The starting design is a 123-residue nanobody, modelled against the Mis18 domain of Mis18-alpha from Otolemur garnettii.

Target sequence: PLVFLCSGCRRPLGDSLSWVTNQEDTNCILLRSVSCNVSVDKEQKLSKREKENGCILETLYCAGCSLNLGYVYRCTPRDLDSKRDLFCLSVEAIESYIL

Starting nanobody: QVQLVESGGGLVQPGGSLRLSCAASGRGFKYYSINWVRQPPGKGLEWVSGINHRGRLIVYADSVEGRFTIIRDNDKKMVYLQMTSLKTEDTAVYYCAKDLILFFDIETLSISEGQGTQVTVSS

A model of the two together, with the target as the first chain:
Amino acid sequence: PLVFLCSGCRRPLGDSLSWVTNQEDTNCILLRSVSCNVSVDKEQKLSKREKENGCILETLYCAGCSLNLGYVYRCTPRDLDSKRDLFCLSVEAIESYIL
Amino acid sequence: QVQLVESGGGLVQPGGSLRLSCAASGRGFKYYSINWVRQPPGKGLEWVSGINHRGRLIVYADSVEGRFTIIRDNDKKMVYLQMTSLKTEDTAVYYCAKDLILFFDIETLSISEGQGTQVTVSS
């Protein structure tokens, strides 16, 4: 399995056992869960993507270095329920390590 | 969307060398890990090697480690597979494939629209 590390400070953020799918149009991966090194900013934002009209997001930051990591989906329309509570980590914010 | 095209295949004798190229077009190449996979005659796809988007994670299948080298040039949007000490078992159509994460797992890969490039190792 892979461990996903913060590209800024190399703290572990999650692993491939939680991986659900890739989201190529935003260059991110979707995970079911993340480590305690991922902080969530509770200020909610509407998704700007046309495909995600009606999605409410919260921003993710690295607890160690404050790097922006991506978003978590908090509220989703019915046709996007599969994304609710999934963590979207930007590929540029992470690096993979093989165990 | 990134599009990948393979080239550089050919006929070589055992012990020979060959360099395959994977040329990328479109936007976003820098975000992708690139894999080489191959399909020997009459067999299924076999993962060969991969390199992550930053080029810091490089992995090889046991059957090719020490003989093949994967190289990435993000400025030219190219990935290469330098093959040396070729064996008849290396005969296959070779494809390059992208993934956002380097899983080195054939089942998660999206094989490119290219036709692949044929490598034939025989006397």

Numbering is sequential along each chain, with no antibody scheme applied. Target residues are always marked as such, and all others belong to the binder. Every structure and binding outcome here comes from computation rather than experiment.

The nanobody sits mostly on the target's strands, using all three binding loops (CDRs). In CDR1, Lys30 forms a salt bridge with target Glu92, Tyr31 rests against target Asn27 and Glu92, and Tyr32 hydrogen-bonds to target Glu24. In CDR2, His53 touches target Val91, Arg54 pairs with target Glu95, and Leu57 lies over target Ser96 and Ile98. Lys98, at the base of CDR3, pairs with target Glu24, and Leu100, Ile101, Phe103 and Phe104 follow with a run of packing contacts.

## Variant 1: position 58

If p.Ile58Thr is introduced, the predicted verdict for binding is impairment. Ile58, at the edge of CDR2, has no stable target contact, yet with threonine the complex cannot be modelled reliably. Contacts do not explain the loss, though isoleucine may support the loop from within.

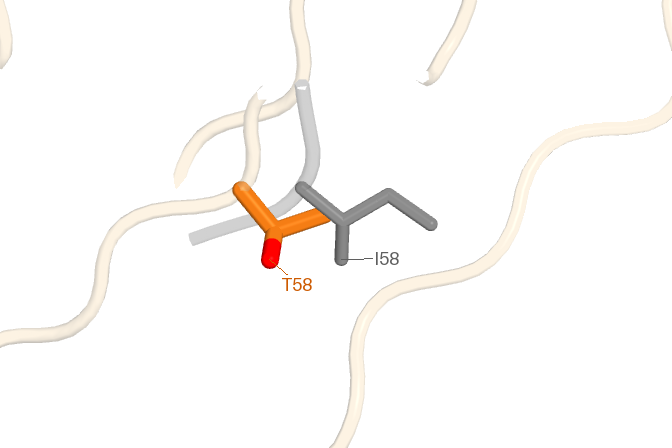
The p.Ile58Thr site, old side chain gray and new one orange; target residues, blue in other close-ups, are too distant to appear. In every panel, a dashed line is a polar contact in that particular model; the description keeps to bonds found in a majority of the models.

## Variant 2: position 108

Versus the baseline, still the starting design, p.Thr108Ser is predicted to bind about equally well. Neither side chain at this CDR3 position steadily engages the target. Leu100 loses contact with target Asn27, and Phe103 with target Leu2, at no evident cost. The baseline stays.

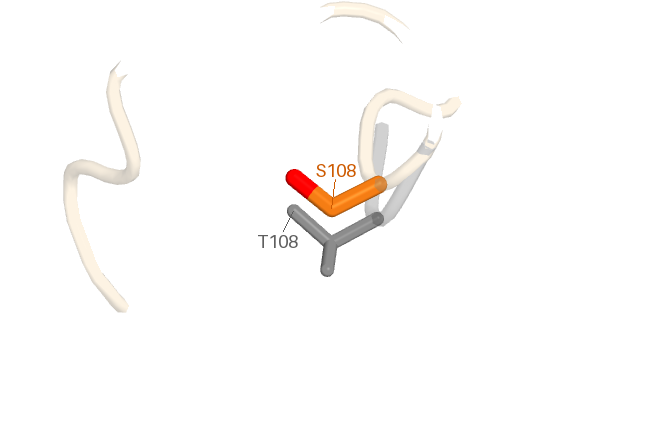
The p.Thr108Ser site, with no target residue near enough to draw.

## Variant 3: positions 102, 103 and 104

For p.Leu102Gly, p.Phe103Asn and p.Phe104Met together, predicted binding is far lower. In the baseline, Leu102 grazes target Leu2, Phe103 lies against target Leu2 and Trp19, and Phe104 covers target Ile98. The variant has no dependable placement. Removing so much hydrophobic surface from CDR3 is a plausible cause, but no single substitution can be blamed.

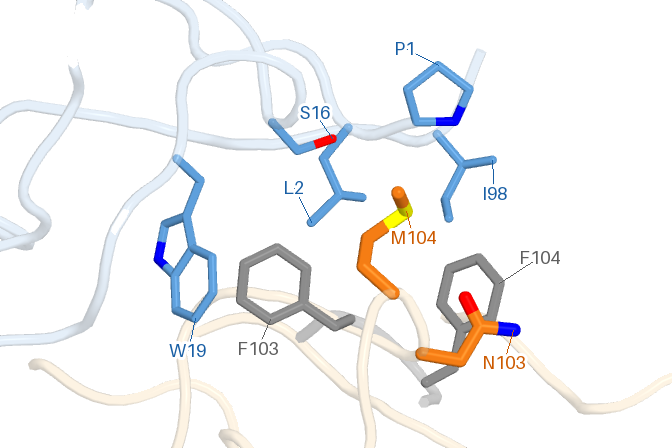
Substitutions p.Phe103Asn and p.Phe104Met beside target Leu2, Trp19 and Ile98.

## Variant 4: position 100

Modelling suggests that, with p.Leu100Thr, the binder probably loses affinity. Leucine spans target Asn22, Glu24, Asn27 and Val91, whereas the shorter threonine reaches only target Asn22, adding a hydrogen bond there. Tyr32 and Lys98 also let go of target Glu24. New contacts from His53, Ile101 and Leu102 apparently fail to compensate, and leucine stays.

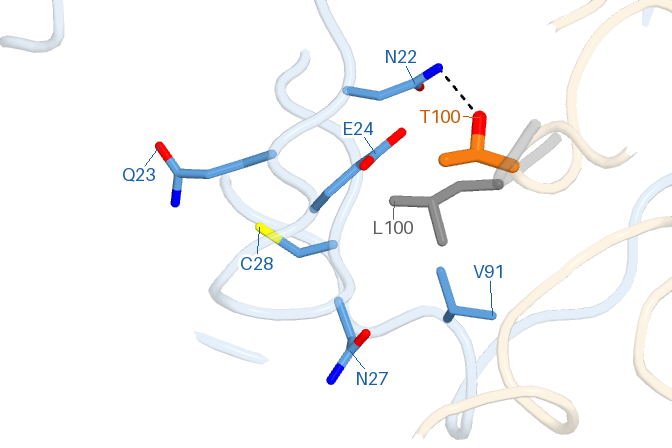
Substitution p.Leu100Thr among target Asn22, Glu24, Asn27 and Val91.

## Variant 5: position 31

If p.Tyr31Lys is introduced, the expected result is severe impairment. Tyrosine rests against target Asn27 and Glu92, and with lysine no credible binding arrangement emerges. A positive charge near glutamate looks attractive, but the broad ring likely supplies packing that a thin, flexible chain cannot.

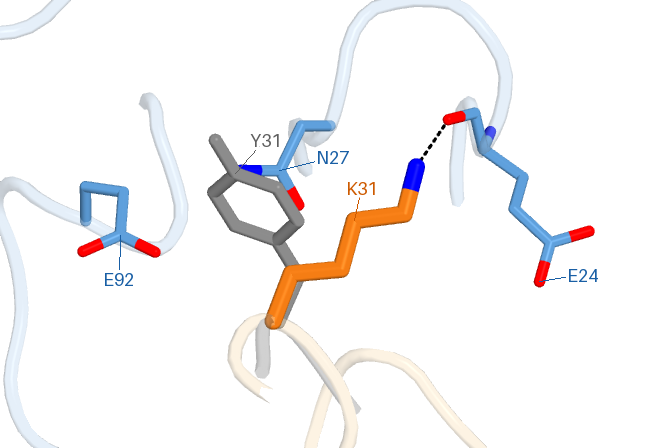
Substitution p.Tyr31Lys near target Glu24, Asn27 and Glu92.

## Variant 6: position 107

Versus the baseline, p.Glu107Ser is predicted to be the stronger binder. Neither residue holds a lasting target contact, so direct interactions do not explain the gain. Removing a negative charge from CDR3 may help it approach a surface bearing several glutamates. This variant becomes the baseline.

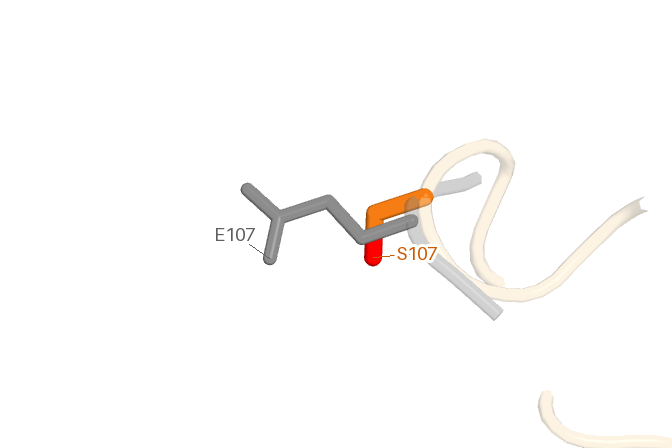
The p.Glu107Ser site, with no target residue within drawing range.

## Variant 7: position 53

For p.His53Tyr, computed binding is lower. Histidine touches target Val91 and hydrogen-bonds to its backbone. Tyrosine keeps both interactions and adds a bond to the backbone of target Ile94, while Arg54 loses its own bond there. Tyr31, Phe103 and Thr108 gain contacts, so the cause is unclear; the larger ring may disturb Arg54.

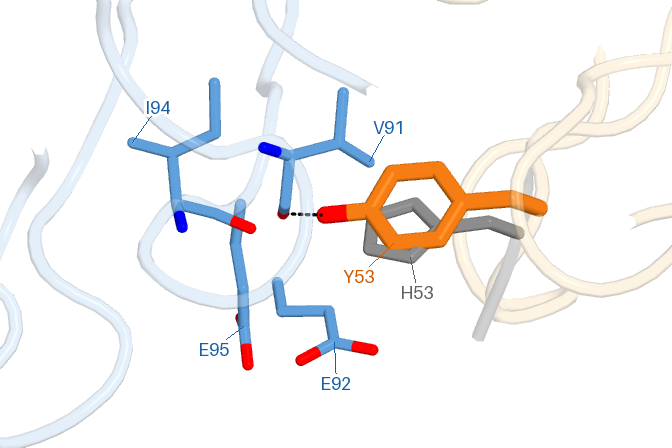
Substitution p.His53Tyr alongside target Val91, Glu92, Ile94 and Glu95.

## Variant 8: position 102

Modelling suggests that p.Leu102Tyr costs the binder much of its affinity. Leucine only brushes target Leu2, yet tyrosine leaves the nanobody without a trustworthy fit. Light contact need not mean spare room: the ring may crowd the interface or reshape CDR3.

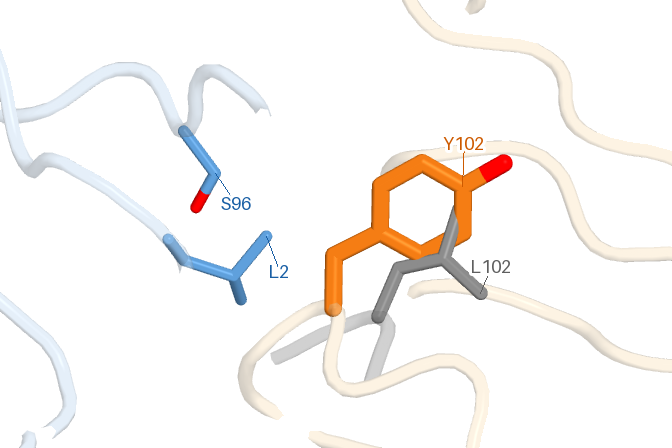
Substitution p.Leu102Tyr near target Leu2 and Ser96.

## Variant 9: position 101

If p.Ile101Trp is introduced, the predicted verdict is a large loss of binding. Isoleucine nestles against target Phe4 and Ile29, both hydrophobic strand residues. With tryptophan, the binding mode becomes uncertain, likely because its double ring is too bulky for this patch.

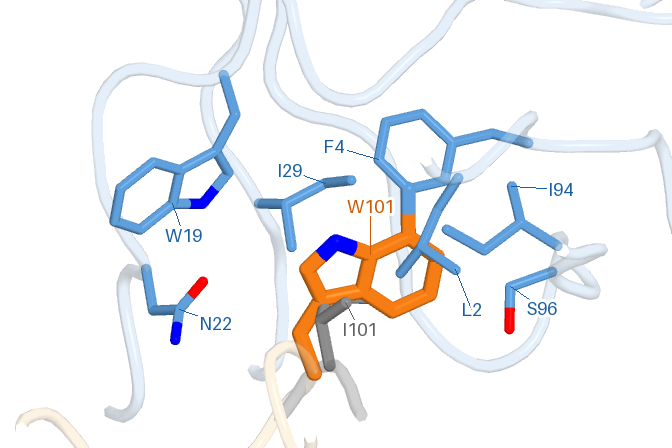
Substitution p.Ile101Trp among target Phe4, Trp19, Ile29 and Ile94.

## Variant 10: position 100

Versus the baseline, which now carries Ser107, p.Leu100Thr is predicted to be a far weaker binder. Leucine again bridges target Asn22, Glu24, Asn27 and Val91, but this time the threonine variant cannot be placed reliably. Both tests suggest that leucine's reach matters, although contacts do not explain the larger penalty here.

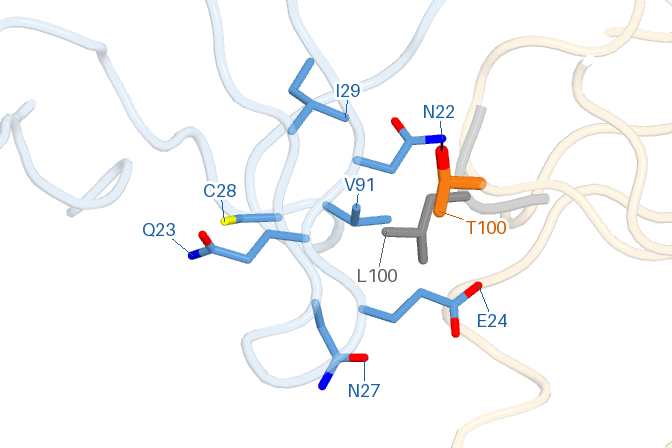
Substitution p.Leu100Thr with target Asn22, Glu24, Asn27, Ile29 and Val91.

## Variant 11: positions 52, 100 and 104

For p.Asn52Lys, p.Leu100Tyr and p.Phe104Ala combined, modelled binding is far lower. Beforehand, Asn52 skims target Glu95, Leu100 fills its site between target Asn22 and Val91, and Phe104 meets target Leu2 and Ile98. Afterwards, no convincing complex emerges. Crowding at 100 and lost packing at 104 are both plausible, but the effects cannot be separated.

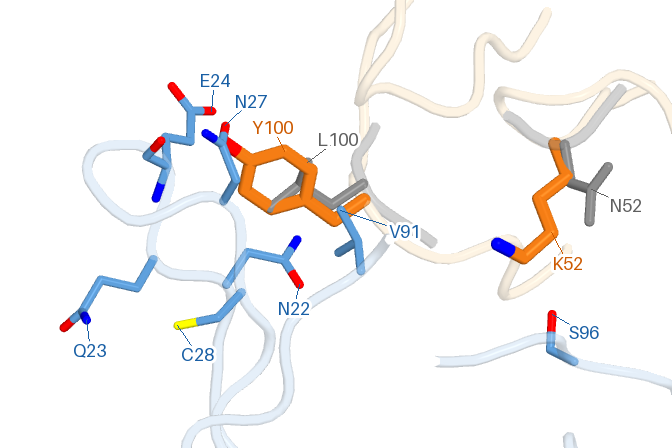
Substitutions p.Leu100Tyr and p.Asn52Lys with target Asn22, Glu24, Val91 and Ser96.

## Variant 12: positions 57, 103 and 108

Modelling suggests that, with p.Leu57Asn, p.Phe103Leu and p.Thr108Ser, the binder loses affinity. Position 57 trades hydrophobic contact with target Ile98 for a backbone hydrogen bond to target Ser96 and contact with target Tyr97. Position 103 keeps target Leu2 but loses target Trp19, and 108 remains unengaged. Polar contacts appear elsewhere, while Arg54 releases the backbone of target Ile94. The lost hydrophobic packing may outweigh the gains.

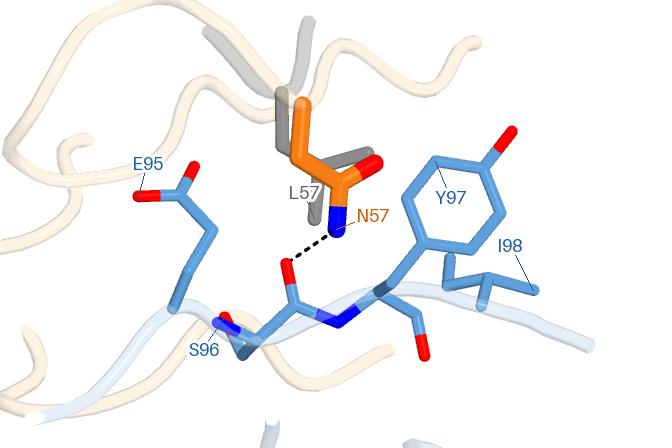
Substitution p.Leu57Asn beside target Glu95, Ser96, Tyr97 and Ile98.

## Variant 13: position 103

If p.Phe103Leu is introduced alone, the predicted verdict is slight improvement. Phenylalanine contacts target Leu2 and Trp19, whereas leucine here keeps only the tryptophan. An aromatic ring seems unnecessary, though the contacts offer no clear reason for a gain. Leu103 joins Ser107 in the baseline.

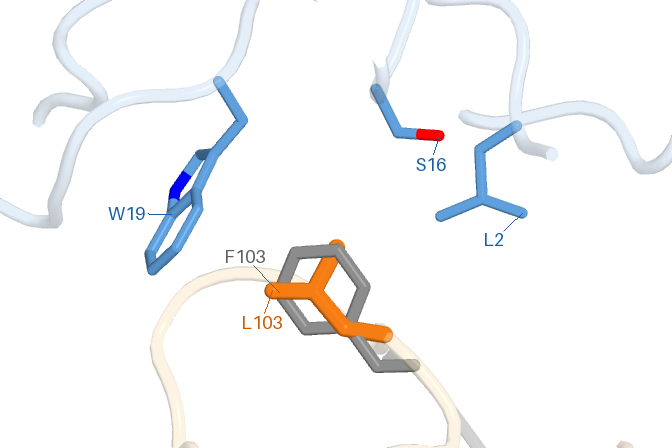
Substitution p.Phe103Leu near target Leu2, Ser16 and Trp19.

## Variant 14: positions 52, 101 and 108

Versus the baseline, the variant with p.Asn52Asp, p.Ile101Val and p.Thr108Ser is expected to be the weaker binder. Valine retains target Phe4 and Ile29 but loses target Trp19, which Ile101 reaches in this baseline. Position 108 also loosens its contact with that tryptophan, while Val59 gains target Ile98. Position 52 loses its faint contact with target Glu95. Charge repulsion from aspartate and reduced packing could each contribute.

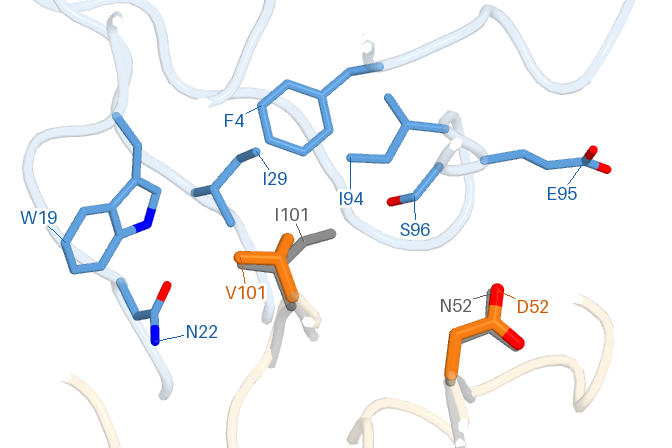
Substitutions p.Ile101Val and p.Asn52Asp with target Phe4, Trp19, Ile29 and Glu95.

## Variant 15: positions 52, 105 and 108

For p.Asn52Ser, p.Asp105Gly and p.Thr108Ser together, predicted binding is higher. Asn52's marginal contact with target Glu95 and Thr108's contact with target Trp19 disappear, and position 105 has no steady partner before or after. Contacts therefore do not explain the gain. Shedding another negative charge may help, as may glycine's flexibility, but the credit belongs to the set. All three enter the baseline.

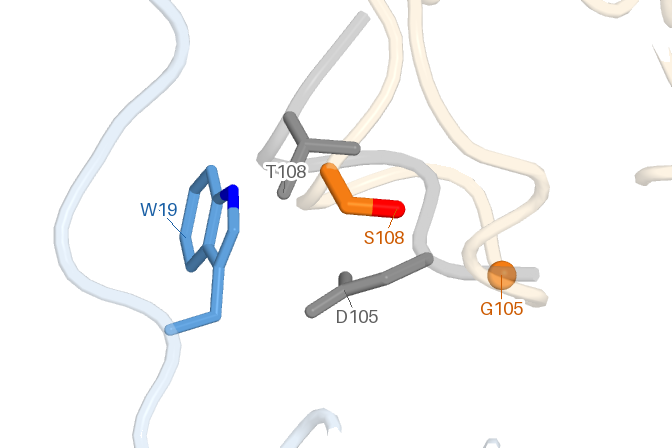
Substitutions p.Thr108Ser and p.Asp105Gly with target Trp19.

## Variant 16: position 54

Modelling suggests that, upon p.Arg54Phe, the binder loses affinity. Arginine forms a salt bridge with target Glu95 and hydrogen-bonds to the backbone of target Glu92 and Ile94. Phenylalanine lies against the two glutamates but offers neither charge nor hydrogen-bond donors, a likely reason for the decline. Lys98, Leu100 and Ile101 also lose contacts, and arginine stays.

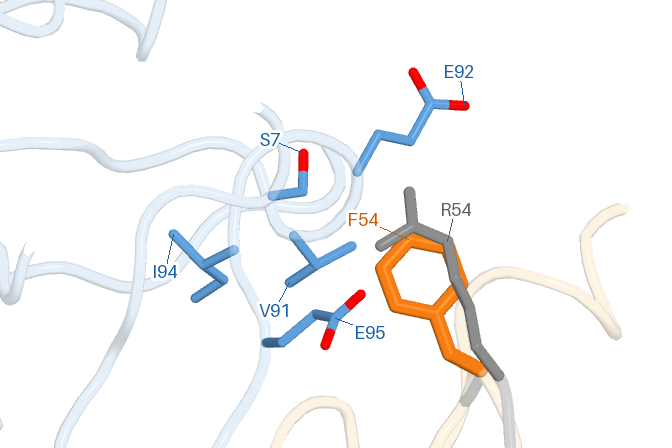
Substitution p.Arg54Phe beside target Glu92, Ile94 and Glu95.

## Variant 17: position 103

If p.Leu103Val is introduced, the predicted verdict is essentially no change. The shorter valine gives up leucine's contact with target Trp19, while Val59 picks up target Ile98. Direct packing from position 103 appears dispensable in this background. The baseline keeps leucine.

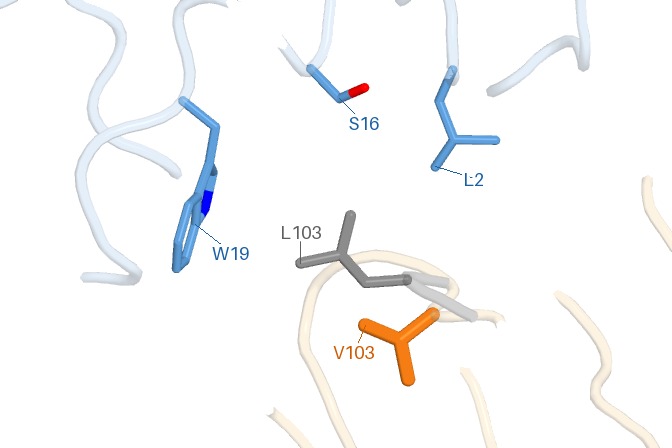
Substitution p.Leu103Val near target Leu2, Ser16 and Trp19.

## Variant 18: position 57

Versus the baseline, p.Leu57Ala is predicted to be the weaker binder. Leucine covers target Ser96 and Ile98, and alanine reaches only the latter. Ile101 loses target Trp19 and Phe104 loses target Ile98, although Tyr31, Arg54 and Leu103 gain contacts. A larger hydrophobic side chain seems to suit this strand, consistent with the earlier combination containing Asn57.

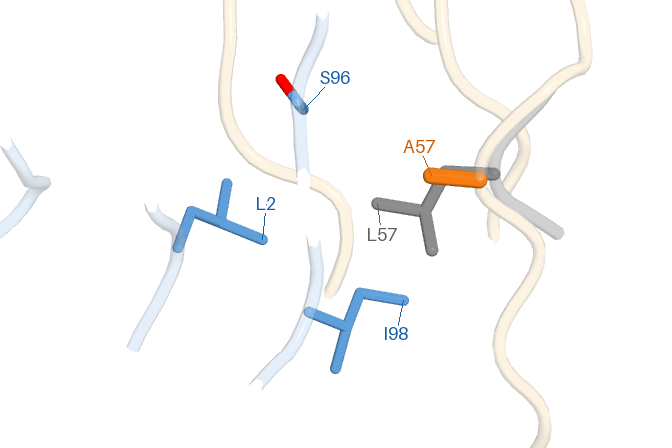
Substitution p.Leu57Ala with target Leu2, Ser96 and Ile98.

## The resulting design

The best design overall is variant 15, carrying p.Asn52Ser, p.Phe103Leu, p.Asp105Gly, p.Glu107Ser and p.Thr108Ser. It is predicted to bind far better than the start, with moderate confidence in its modelled interface.

Final nanobody: QVQLVESGGGLVQPGGSLRLSCAASGRGFKYYSINWVRQPPGKGLEWVSGISHRGRLIVYADSVEGRFTIIRDNDKKMVYLQMTSLKTEDTAVYYCAKDLILLFGISSLSISEGQGTQVTVSS

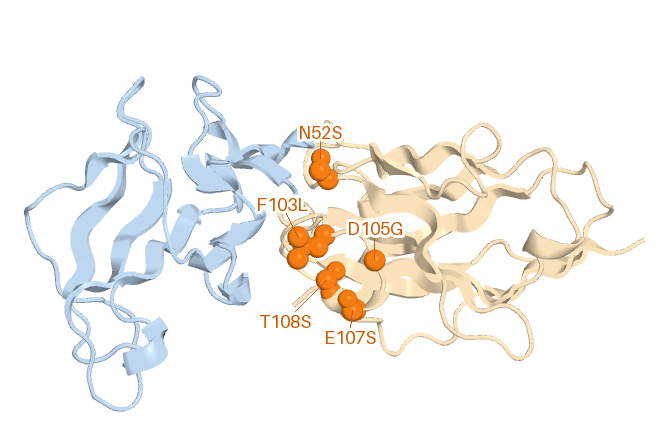
The final complex, target pale blue and binder pale orange, with side chains that differ from the start as orange spheres.

## What this target wants

The predictions favor positive charges and hydrogen-bond donors facing the target's glutamates: Lys30 at target Glu92, Tyr32 and Lys98 at target Glu24, and Arg54 and Arg56 at target Glu95. His53 and Arg54 also bond to the target's backbone, and Asp99 to target Asn22. Of these positions, only 53 and 54 are tested by substitution.

For packing, they favor tyrosine at 31, leucine at 57 and 100, and isoleucine at 101 against target Phe4, Trp19 and Ile29, with Phe104 covering target Leu2 and Ile98. Position 103 accepts phenylalanine, leucine or valine. Outside the steady contacts, they favor serine over glutamate at 107 and, as a group, small neutral residues at 52, 105 and 108.

The predictions argue against larger aromatic residues at 53, 101 and 102, shortening Leu57 or Leu100, threonine at 58, lysine at 31, and trading Arg54's charge and hydrogen bonds for a hydrophobic ring.